Recognition of NADPH-dependent 7-cyano-7-deazaguanine reductase by a nanobody

The target is NADPH-dependent 7-cyano-7-deazaguanine reductase from the FCB group of bacteria.

Target sequence: MGSEENRSLVTVPNPEPDCRYTVTFRYSEFTALYPTTFEPVFATVSIRYVPGETCLETVSLKRYLGTFRNETMFYEGLVNRILDDLVSACKPREMDVTGAFTVRGGIESSVSARYLSGGSDD

Starting nanobody, numbered sequentially along the chain: EVQLVESGGGQVETGGSLRLSCQASGSTFSDYLMAWFRQRPGKEREFVATIGAITGLATYGSSVKGRFTISRDNAKSTVYLQMNSLKPEDTAVYYCYAQKFGGFSWGQGTQVTVSS

Predicted starting complex, target first:
């Protein structure tokens, strides 16, 4: 129950709606559970977006990302869920979400997903 | 809890095409991120493609990008995988996967066999 409340994303008006600029947020404390072992996985989540009418409010964004700590999802699911939720919340012109997952044994895995308003194909 | 049933698997020649379907039931389909995974003989289950619940954006594993296309039809509660230019290394059991906050489900899998 508390996870749904903590998933509410707050937006604020874009102070410069006529200017095309990039906002970047990095969250180095991202964690979730690995689907087959239920062991914690750790990541840095990077979000880059070009705002439309609104910007993501930082405290709620941090709280939202923290709600994944008990979720069991594959890496691709984590990144795409974040992209879907953030795009729904702030309707940006563009957004990229990248998860840089720490893997024991020295191998780093990275997953990226991208949204462009207007339906551009990749 | 969502239940997933795959269909459309079978045997096809190298260079051929197949379309897999995954029918969802028992929960609100539009809440789920949908994906396909596959398990090749002797290998671990690997990511093939995913499609977002809200944006509908698709991402693909590097070995299938450009050849496979994932799509969804929320009105029919169905996710599809169009597989073109099939290769022997695409031979696997293909699994449908659904996830939302609070849970995930796997389908039972459908066999795809690509012959030389």
């Amino acid at each position: 129950m508390g996870s749904e409340e903590n998933r509410s994303l707050v937006t604020v008006p874009n102070p410069e709606p006529d200017c095309r600029y990039t906002v970047t947020f990095r969250y180095s404390e991202f964690t979730a559970l690995y689907p087959t072992t239920f062991e914690p996985v750790f990541a840095t989540v990077s979000i880059r977006y070009v705002p439309g009418e609104t910007c993501l409010e930082t405290v709620s964004l941090k709280r939202y990302l923290g709600t994944f700590r008990n979720e069991t999802m594959f890496y691709e699911g984590l990144v795409n869920r974040i992209l879907d939720d953030l795009v729904s919340a702030c309707k940006p012109r563009e957004m990229d979400v990248t998860g840089a997952f720490t893997v024991r044994g020295g191998i780093e895995s990275s997953v990226s997903a991208r949204y462009l308003s207007g339906g551009s194909d990749d | 809890e969502v239940q997933l049933v795959e269909s459309g698997g079978g045997q096809v020649e190298t260079g051929g095409s197949l379309r897999l379907s995954c029918q969802a039931s028992g929960s609100t389909f539009s809440d789920y991120l949908m994906a396909w995974f596959r398990q090749r003989p002797g290998k671990e289950r690997e990511f093939v493609a995913t499609i977002g619940a809200i944006t509908g954006l698709a991402t693909y594993g590097s070995s299938v990008k450009g050849r496979f296309t994932i799509s969804r039809d929320n009105a029919k509660s169905t996710v599809y995988l169009q597989m073109n230019s099939l290769k022997p290394e695409d031979t696997a059991v293909y699994y449908c996967y659904a996830q939302k906050f609070g849970g995930f489900s796997w389908g039972q899998g459908t066999q795809v066999t690509v012959s030389s």

Nothing here is measured; every structure and outcome is a computed prediction.

The first step applies Ile54Asn/Lys100Leu to the starting nanobody, the initial working design, and the variant is predicted to associate far less readily. Ile54, in CDR2, rests against target Asp84 and Ser88, while Lys100, in CDR3, only grazes the target. The variant cannot be placed reliably, so neither edit can be singled out, and both are dropped.

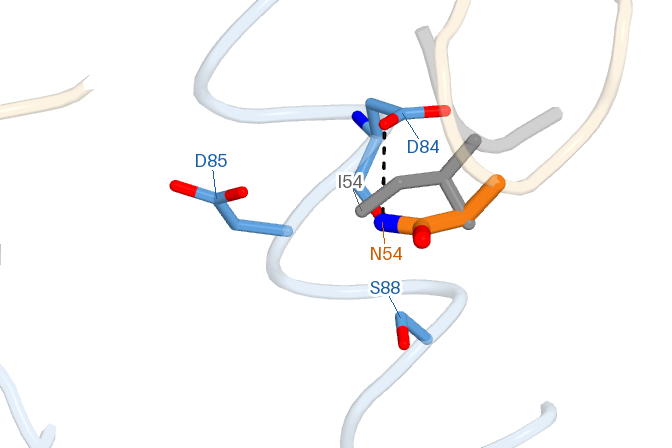
Ile54Asn beside target Asp84, Asp85 and Ser88, with the old side chain gray, the new one orange and target residues blue. The close-ups each come from a single predicted structure, whose polar contacts are dashed; the description keeps to bonds found in a majority of the models.

Against the target, Leu33Asp/Phe101Tyr is predicted to perform worse than the working design and is discarded. Binder Leu33 lies on target Gly77, Asn80 and Arg81, and binder Phe101 among target Arg7, Phe68, Glu71, Met73 and Arg81. Burying a carboxylate or hydroxyl at these sites may be costly, but no dependable model of the variant shows this.

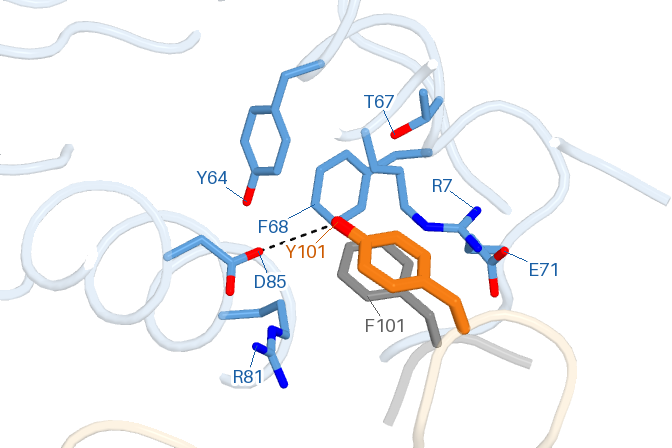
Phe101Tyr among target Arg7, Phe68, Glu71 and Arg81.

Once Gly52Tyr/Phe101Trp is made, the predicted interaction is severely undermined, and the pair is rejected. Both edits add bulk, one where a glycine skirts target Asp84 and the other in an already occupied site. Crowding is plausible, although the variant's placement is uncertain.

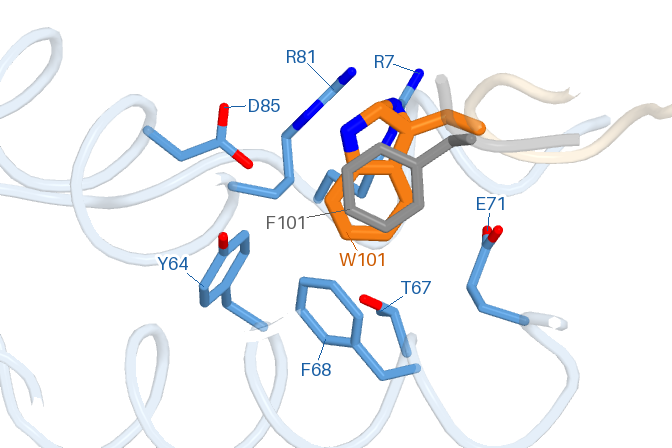
Phe101Trp among target Arg7, Phe68, Glu71 and Arg81.

Under Ala53Pro/Ile54Lys, predicted binding is better, and both edits enter the working design. Proline, lacking an amide hydrogen, gives up alanine's backbone hydrogen bond to target Asp84. Lys54 keeps isoleucine's backbone bond to that aspartate and its packing on target Asp84 and Ser88, and adds a salt bridge to target Asp85. Charge pairing is a likely benefit, though the edits are not tested separately.

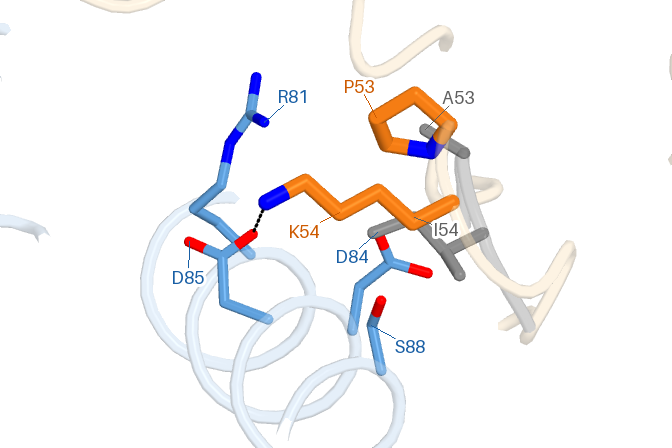
Ala53Pro/Ile54Lys beside target Arg81, Asp84, Asp85 and Ser88.

The Pro53Tyr/Tyr97Leu variant is expected to associate less readily than the working design, which stands. Tyr53 lies against target Arg81, hydrogen bonds to it and to Asp85, and regains the backbone bond to target Asp84. Leu97, like the tyrosine before it, touches target Phe74. These contacts do not explain the decline.

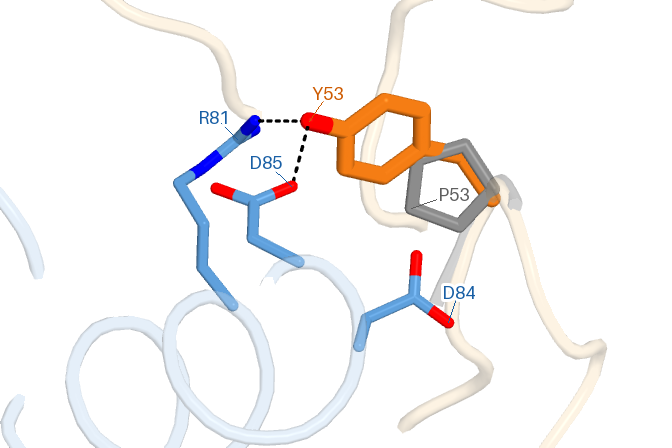
Pro53Tyr beside target Arg81, Asp84 and Asp85.

Leu57Met/Phe101Leu performs worse in the predictions and is set aside. Met57 preserves the packing on target Leu83 and Tyr115 and gains a backbone hydrogen bond to target Asn80. Leu101 retains only target Glu71 of the ring's many neighbors, which may account for the loss. On target Phe74, binder Phe47 also takes over from Trp106.

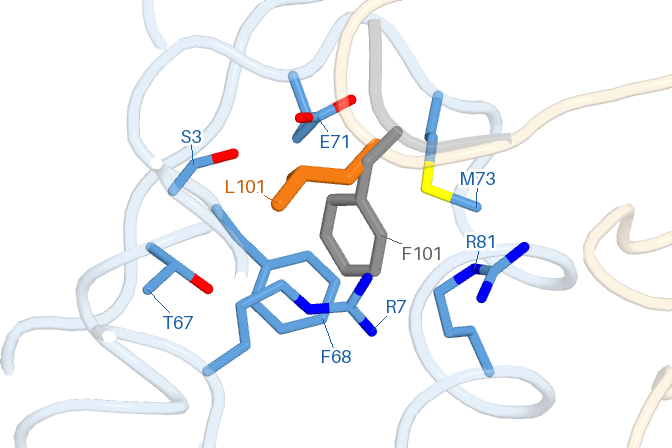
Phe101Leu among target Arg7, Phe68, Glu71, Met73 and Arg81.

Once Phe104Thr is made, the modelled interaction is roughly preserved, and the working design keeps its phenylalanine. The ring leans on target Thr72, which threonine scarcely reaches, so this contact seems to contribute little.

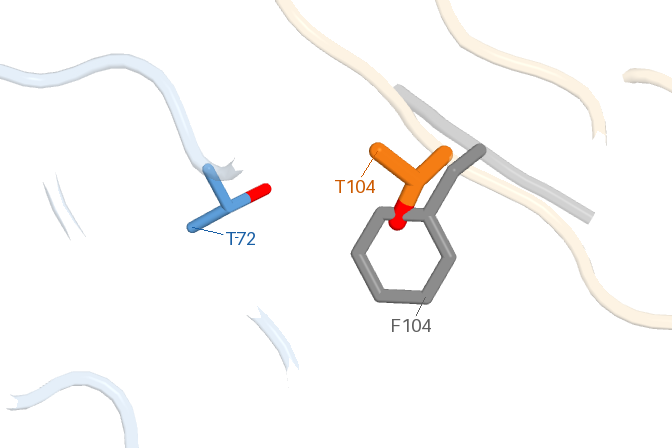
Phe104Thr beside target Thr72.

Under Thr50Glu/Tyr97Asn, computed binding is worse, and neither edit is kept. Glu50 still meets target Asn80 but also presses on target Glu76, bringing like charges together. The short Asn97 nearly loses target Phe74, while binder Phe104 shifts onto that residue from target Thr72 and binder Gln99 bonds to its backbone. Repulsion, lost packing or both could be responsible.

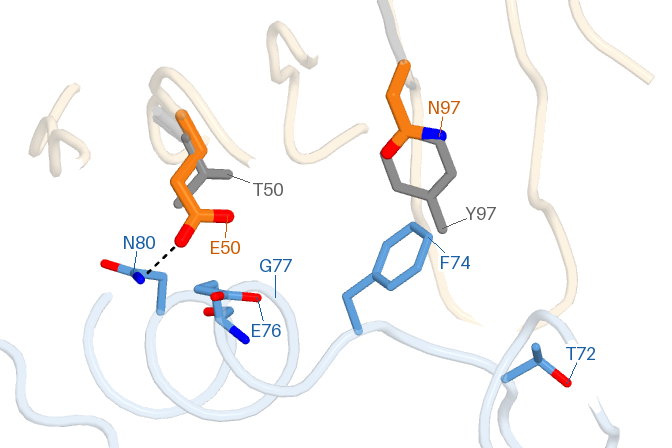
Thr50Glu/Tyr97Asn near target Thr72, Phe74, Glu76 and Asn80.

The Thr59Leu variant is predicted to associate more readily and becomes the working design. It trades a hydrogen bond to target Asn80 for packing across target Glu76, Asn80 and Ala113. Binder Leu33, Ala35 and Phe47 also settle onto target Phe74 as binder Trp106 leaves it. Covering this surface apparently outweighs a hydrogen bond that water could also supply.

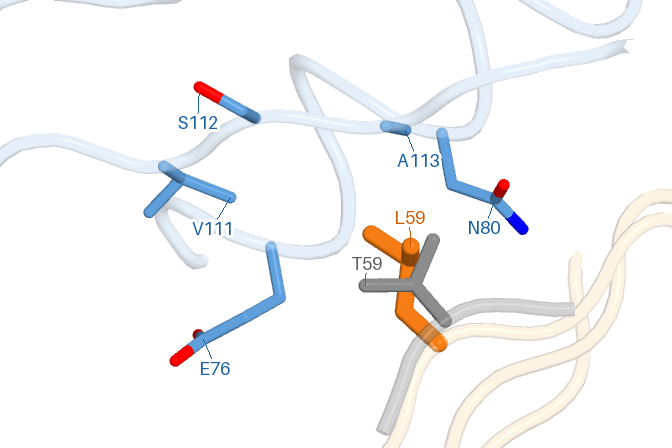
Thr59Leu beside target Glu76, Asn80 and Ala113.

Against the target, Tyr32Pro/Ala58Leu is computed to perform far worse and is dropped. Neither position makes much contact before or after, yet binder Asp31 loses its backbone hydrogen bond to target Arg81, and binder Leu59 lifts off target Asn80. Each loss lies next to an edit, suggesting a disturbance of loop shape.

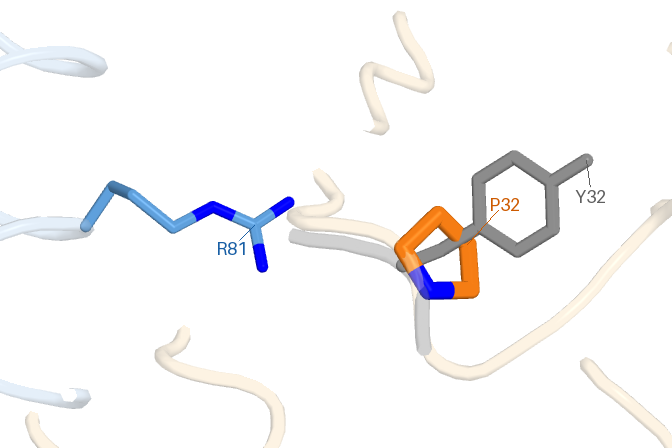
Tyr32Pro beside target Arg81.

Once Lys100Gln/Phe101Gln is made, the predicted interaction stays about the same, and the working design is unchanged. Position 100 remains peripheral. Gln101 holds target Arg7 and Glu71 but releases Phe68 and Arg81, while binder Gln99 gains hydrogen bonds to target Glu71 and Arg81. Polar contacts may thus compensate for the missing ring.

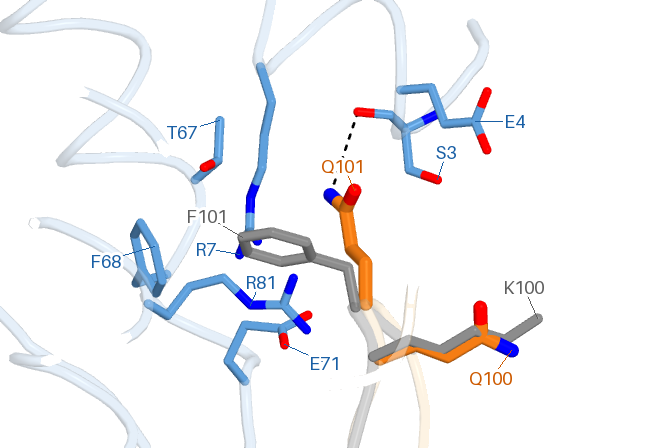
Lys100Gln/Phe101Gln near target Arg7, Phe68, Glu71 and Arg81.

Under Gly52Tyr alone, predicted binding is far worse, so glycine stays. It lies close to target Asn80 and Asp84, probably leaving no room for a ring, and the variant finds no reliable placement. This edit could by itself account for the earlier result with Gly52Tyr/Phe101Trp, leaving tryptophan's effect unknown.

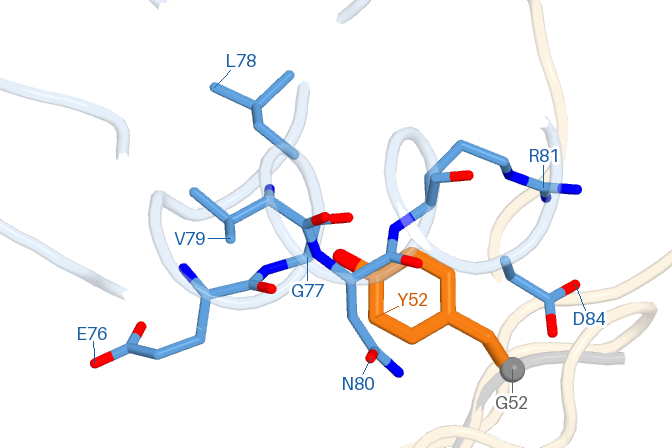
Gly52Tyr laid onto the working design's pose, near target Asn80, Arg81 and Asp84.

The Tyr97Lys variant is expected to associate more readily, and the edit is carried forward. Lysine lies against target Phe74 as tyrosine does, while at target Thr72 a hydrogen bond from binder Gln99 to the backbone replaces packing by binder Phe104. A cation may suit the aromatic ring, or the slimmer chain may let CDR3 settle; the contacts do not decide between them.

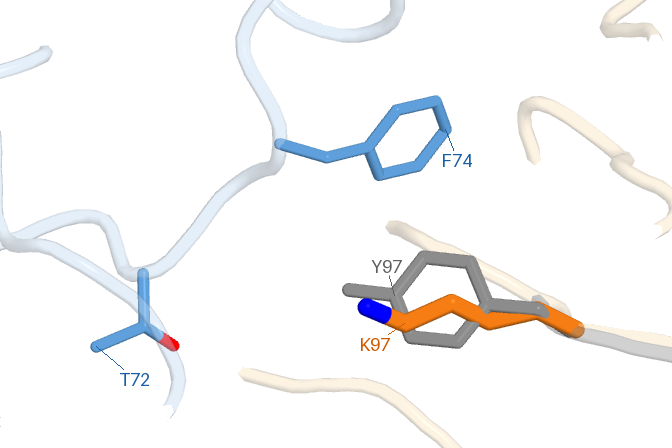
Tyr97Lys beside target Thr72 and Phe74.

Ala35Val is predicted to perform far worse than the working design and is rejected. Alanine touches target Phe74, but the larger valine makes no lasting contact, and binder Leu33, Thr50 and Lys97 lose that ring too. The branched side chain appears to spoil a closely fitted pocket.

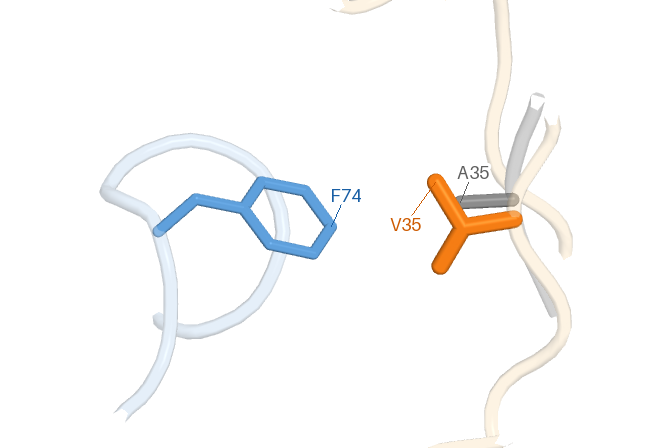
Ala35Val beside target Phe74.

Once Gln99Glu is made, the modelled interaction is weakened, so glutamine remains. Glutamate keeps the contacts with target Met73 and Arg81 and adds packing on target Phe74, but its hydrogen bond to the target backbone moves from Thr72 to Phe74. An amide can donate a hydrogen bond where a carboxylate cannot, which may explain the preference.

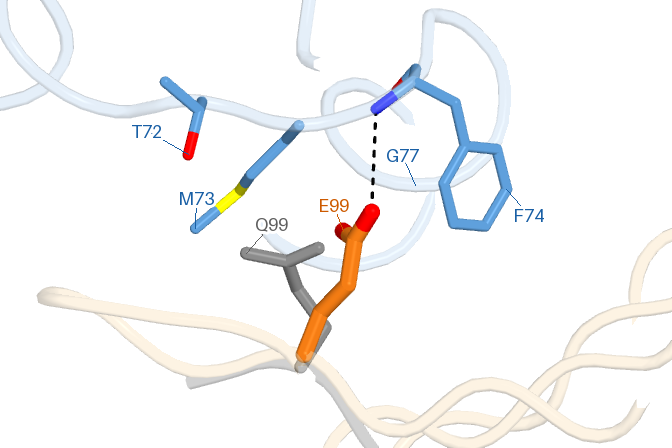
Gln99Glu beside target Thr72, Met73 and Phe74.

Under the reversion Leu59Thr, computed binding is worse, and leucine is retained. Threonine recovers its hydrogen bond to target Asn80, and the backbone of binder Gly52 adds another, but leucine's packing on target Glu76, Asn80 and Ala113 disappears. Nonpolar coverage again seems the more valuable here.

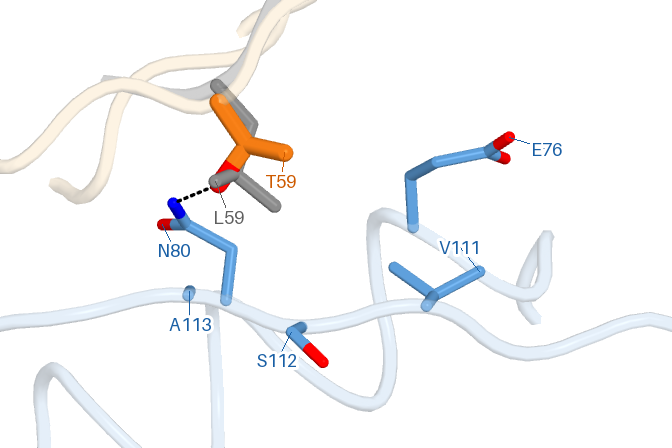
Leu59Thr beside target Glu76, Asn80 and Ala113.

The Gln99Met variant is predicted to associate far less readily and is discarded. Methionine keeps the backbone bond to target Arg81 but loses the hydrogen bond to target Thr72 and the packing on Met73. Binder Leu33 and Lys97 also part from target Phe74, suggesting that glutamine's polar tip helps hold this stretch in register.

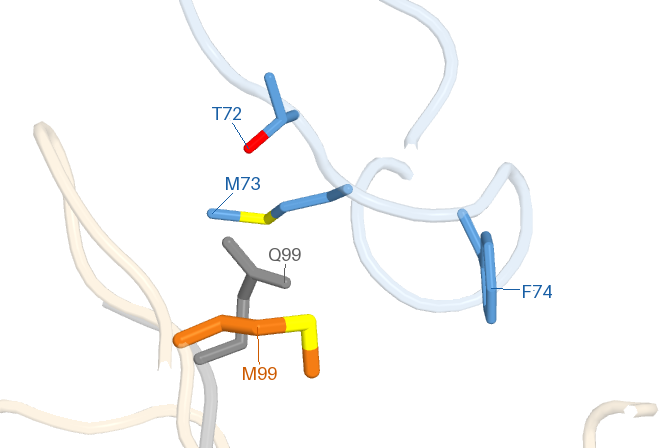
Gln99Met beside target Thr72, Met73 and Phe74.

Against the target, Leu59Ala/Phe104Leu is computed to perform far worse and is not adopted. No trustworthy arrangement of the complex emerges. Alanine is probably too short to span target Glu76, Asn80 and Ala113, whereas binder Phe104 only brushes target Thr72 beforehand. Position 59 is the likelier cause, though this step does not isolate it.

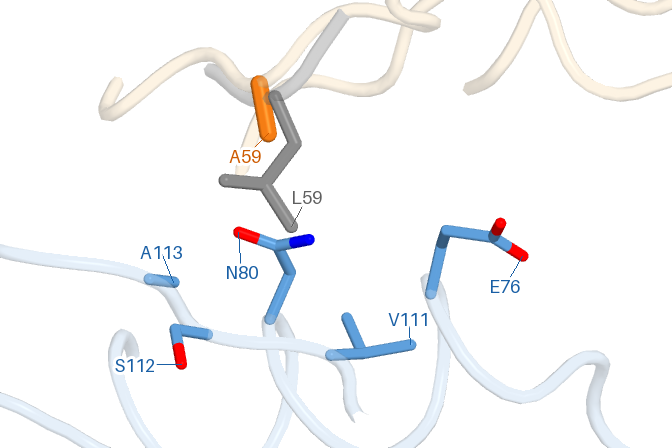
Leu59Ala beside target Glu76, Asn80 and Ala113.

The best design overall carries Ala53Pro/Ile54Lys/Thr59Leu/Tyr97Lys. It is predicted to bind far better than the starting nanobody, and its interface is modelled with confidence.

Final sequence: EVQLVESGGGQVETGGSLRLSCQASGSTFSDYLMAWFRQRPGKEREFVATIGPKTGLALYGSSVKGRFTISRDNAKSTVYLQMNSLKPEDTAVYYCKAQKFGGFSWGQGTQVTVSS

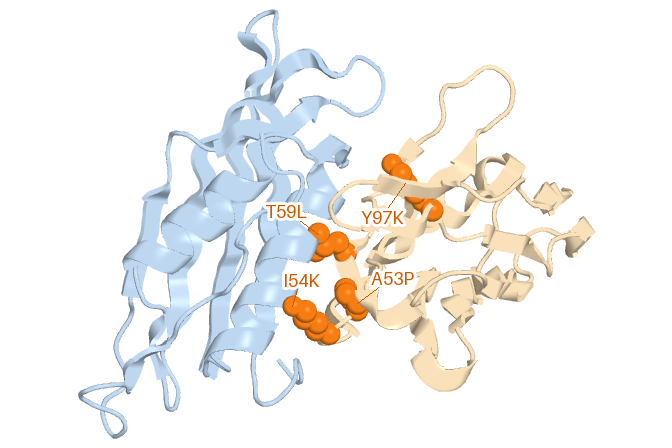
The whole final complex, with the target pale blue, the binder pale orange and the side chains that differ from the start as orange spheres.

The predictions favor a binder that encloses target Phe74 and follows the adjoining helix. Binder Leu33, Ala35, Phe37, Phe47, Thr50 and Lys97 surround the ring, with a small side chain preferred at 35 and lysine over tyrosine at 97. Glutamine at 99 supplies an amide for the backbone of target Thr72. Along the helix, the models favor a sizeable nonpolar residue at 59 and the Pro53/Lys54 pair, whose positive charge meets target Asp85 while binder Lys54 and Thr55 hydrogen bond to target Asp84.

Binder position 104 appears tolerant, and Phe101 can give way to glutamine, at least alongside Lys100Gln. The predictions disfavor added bulk at binder Gly52 or Ala35, a shorter side chain at 59, and glutamate or methionine at 99. Acids at 33 or 50, proline at 32 and leucine at 101 are also suspect, though each is seen only in a paired edit. Extra hydrogen bonds do not by themselves improve predicted binding, particularly when they come at the expense of packing.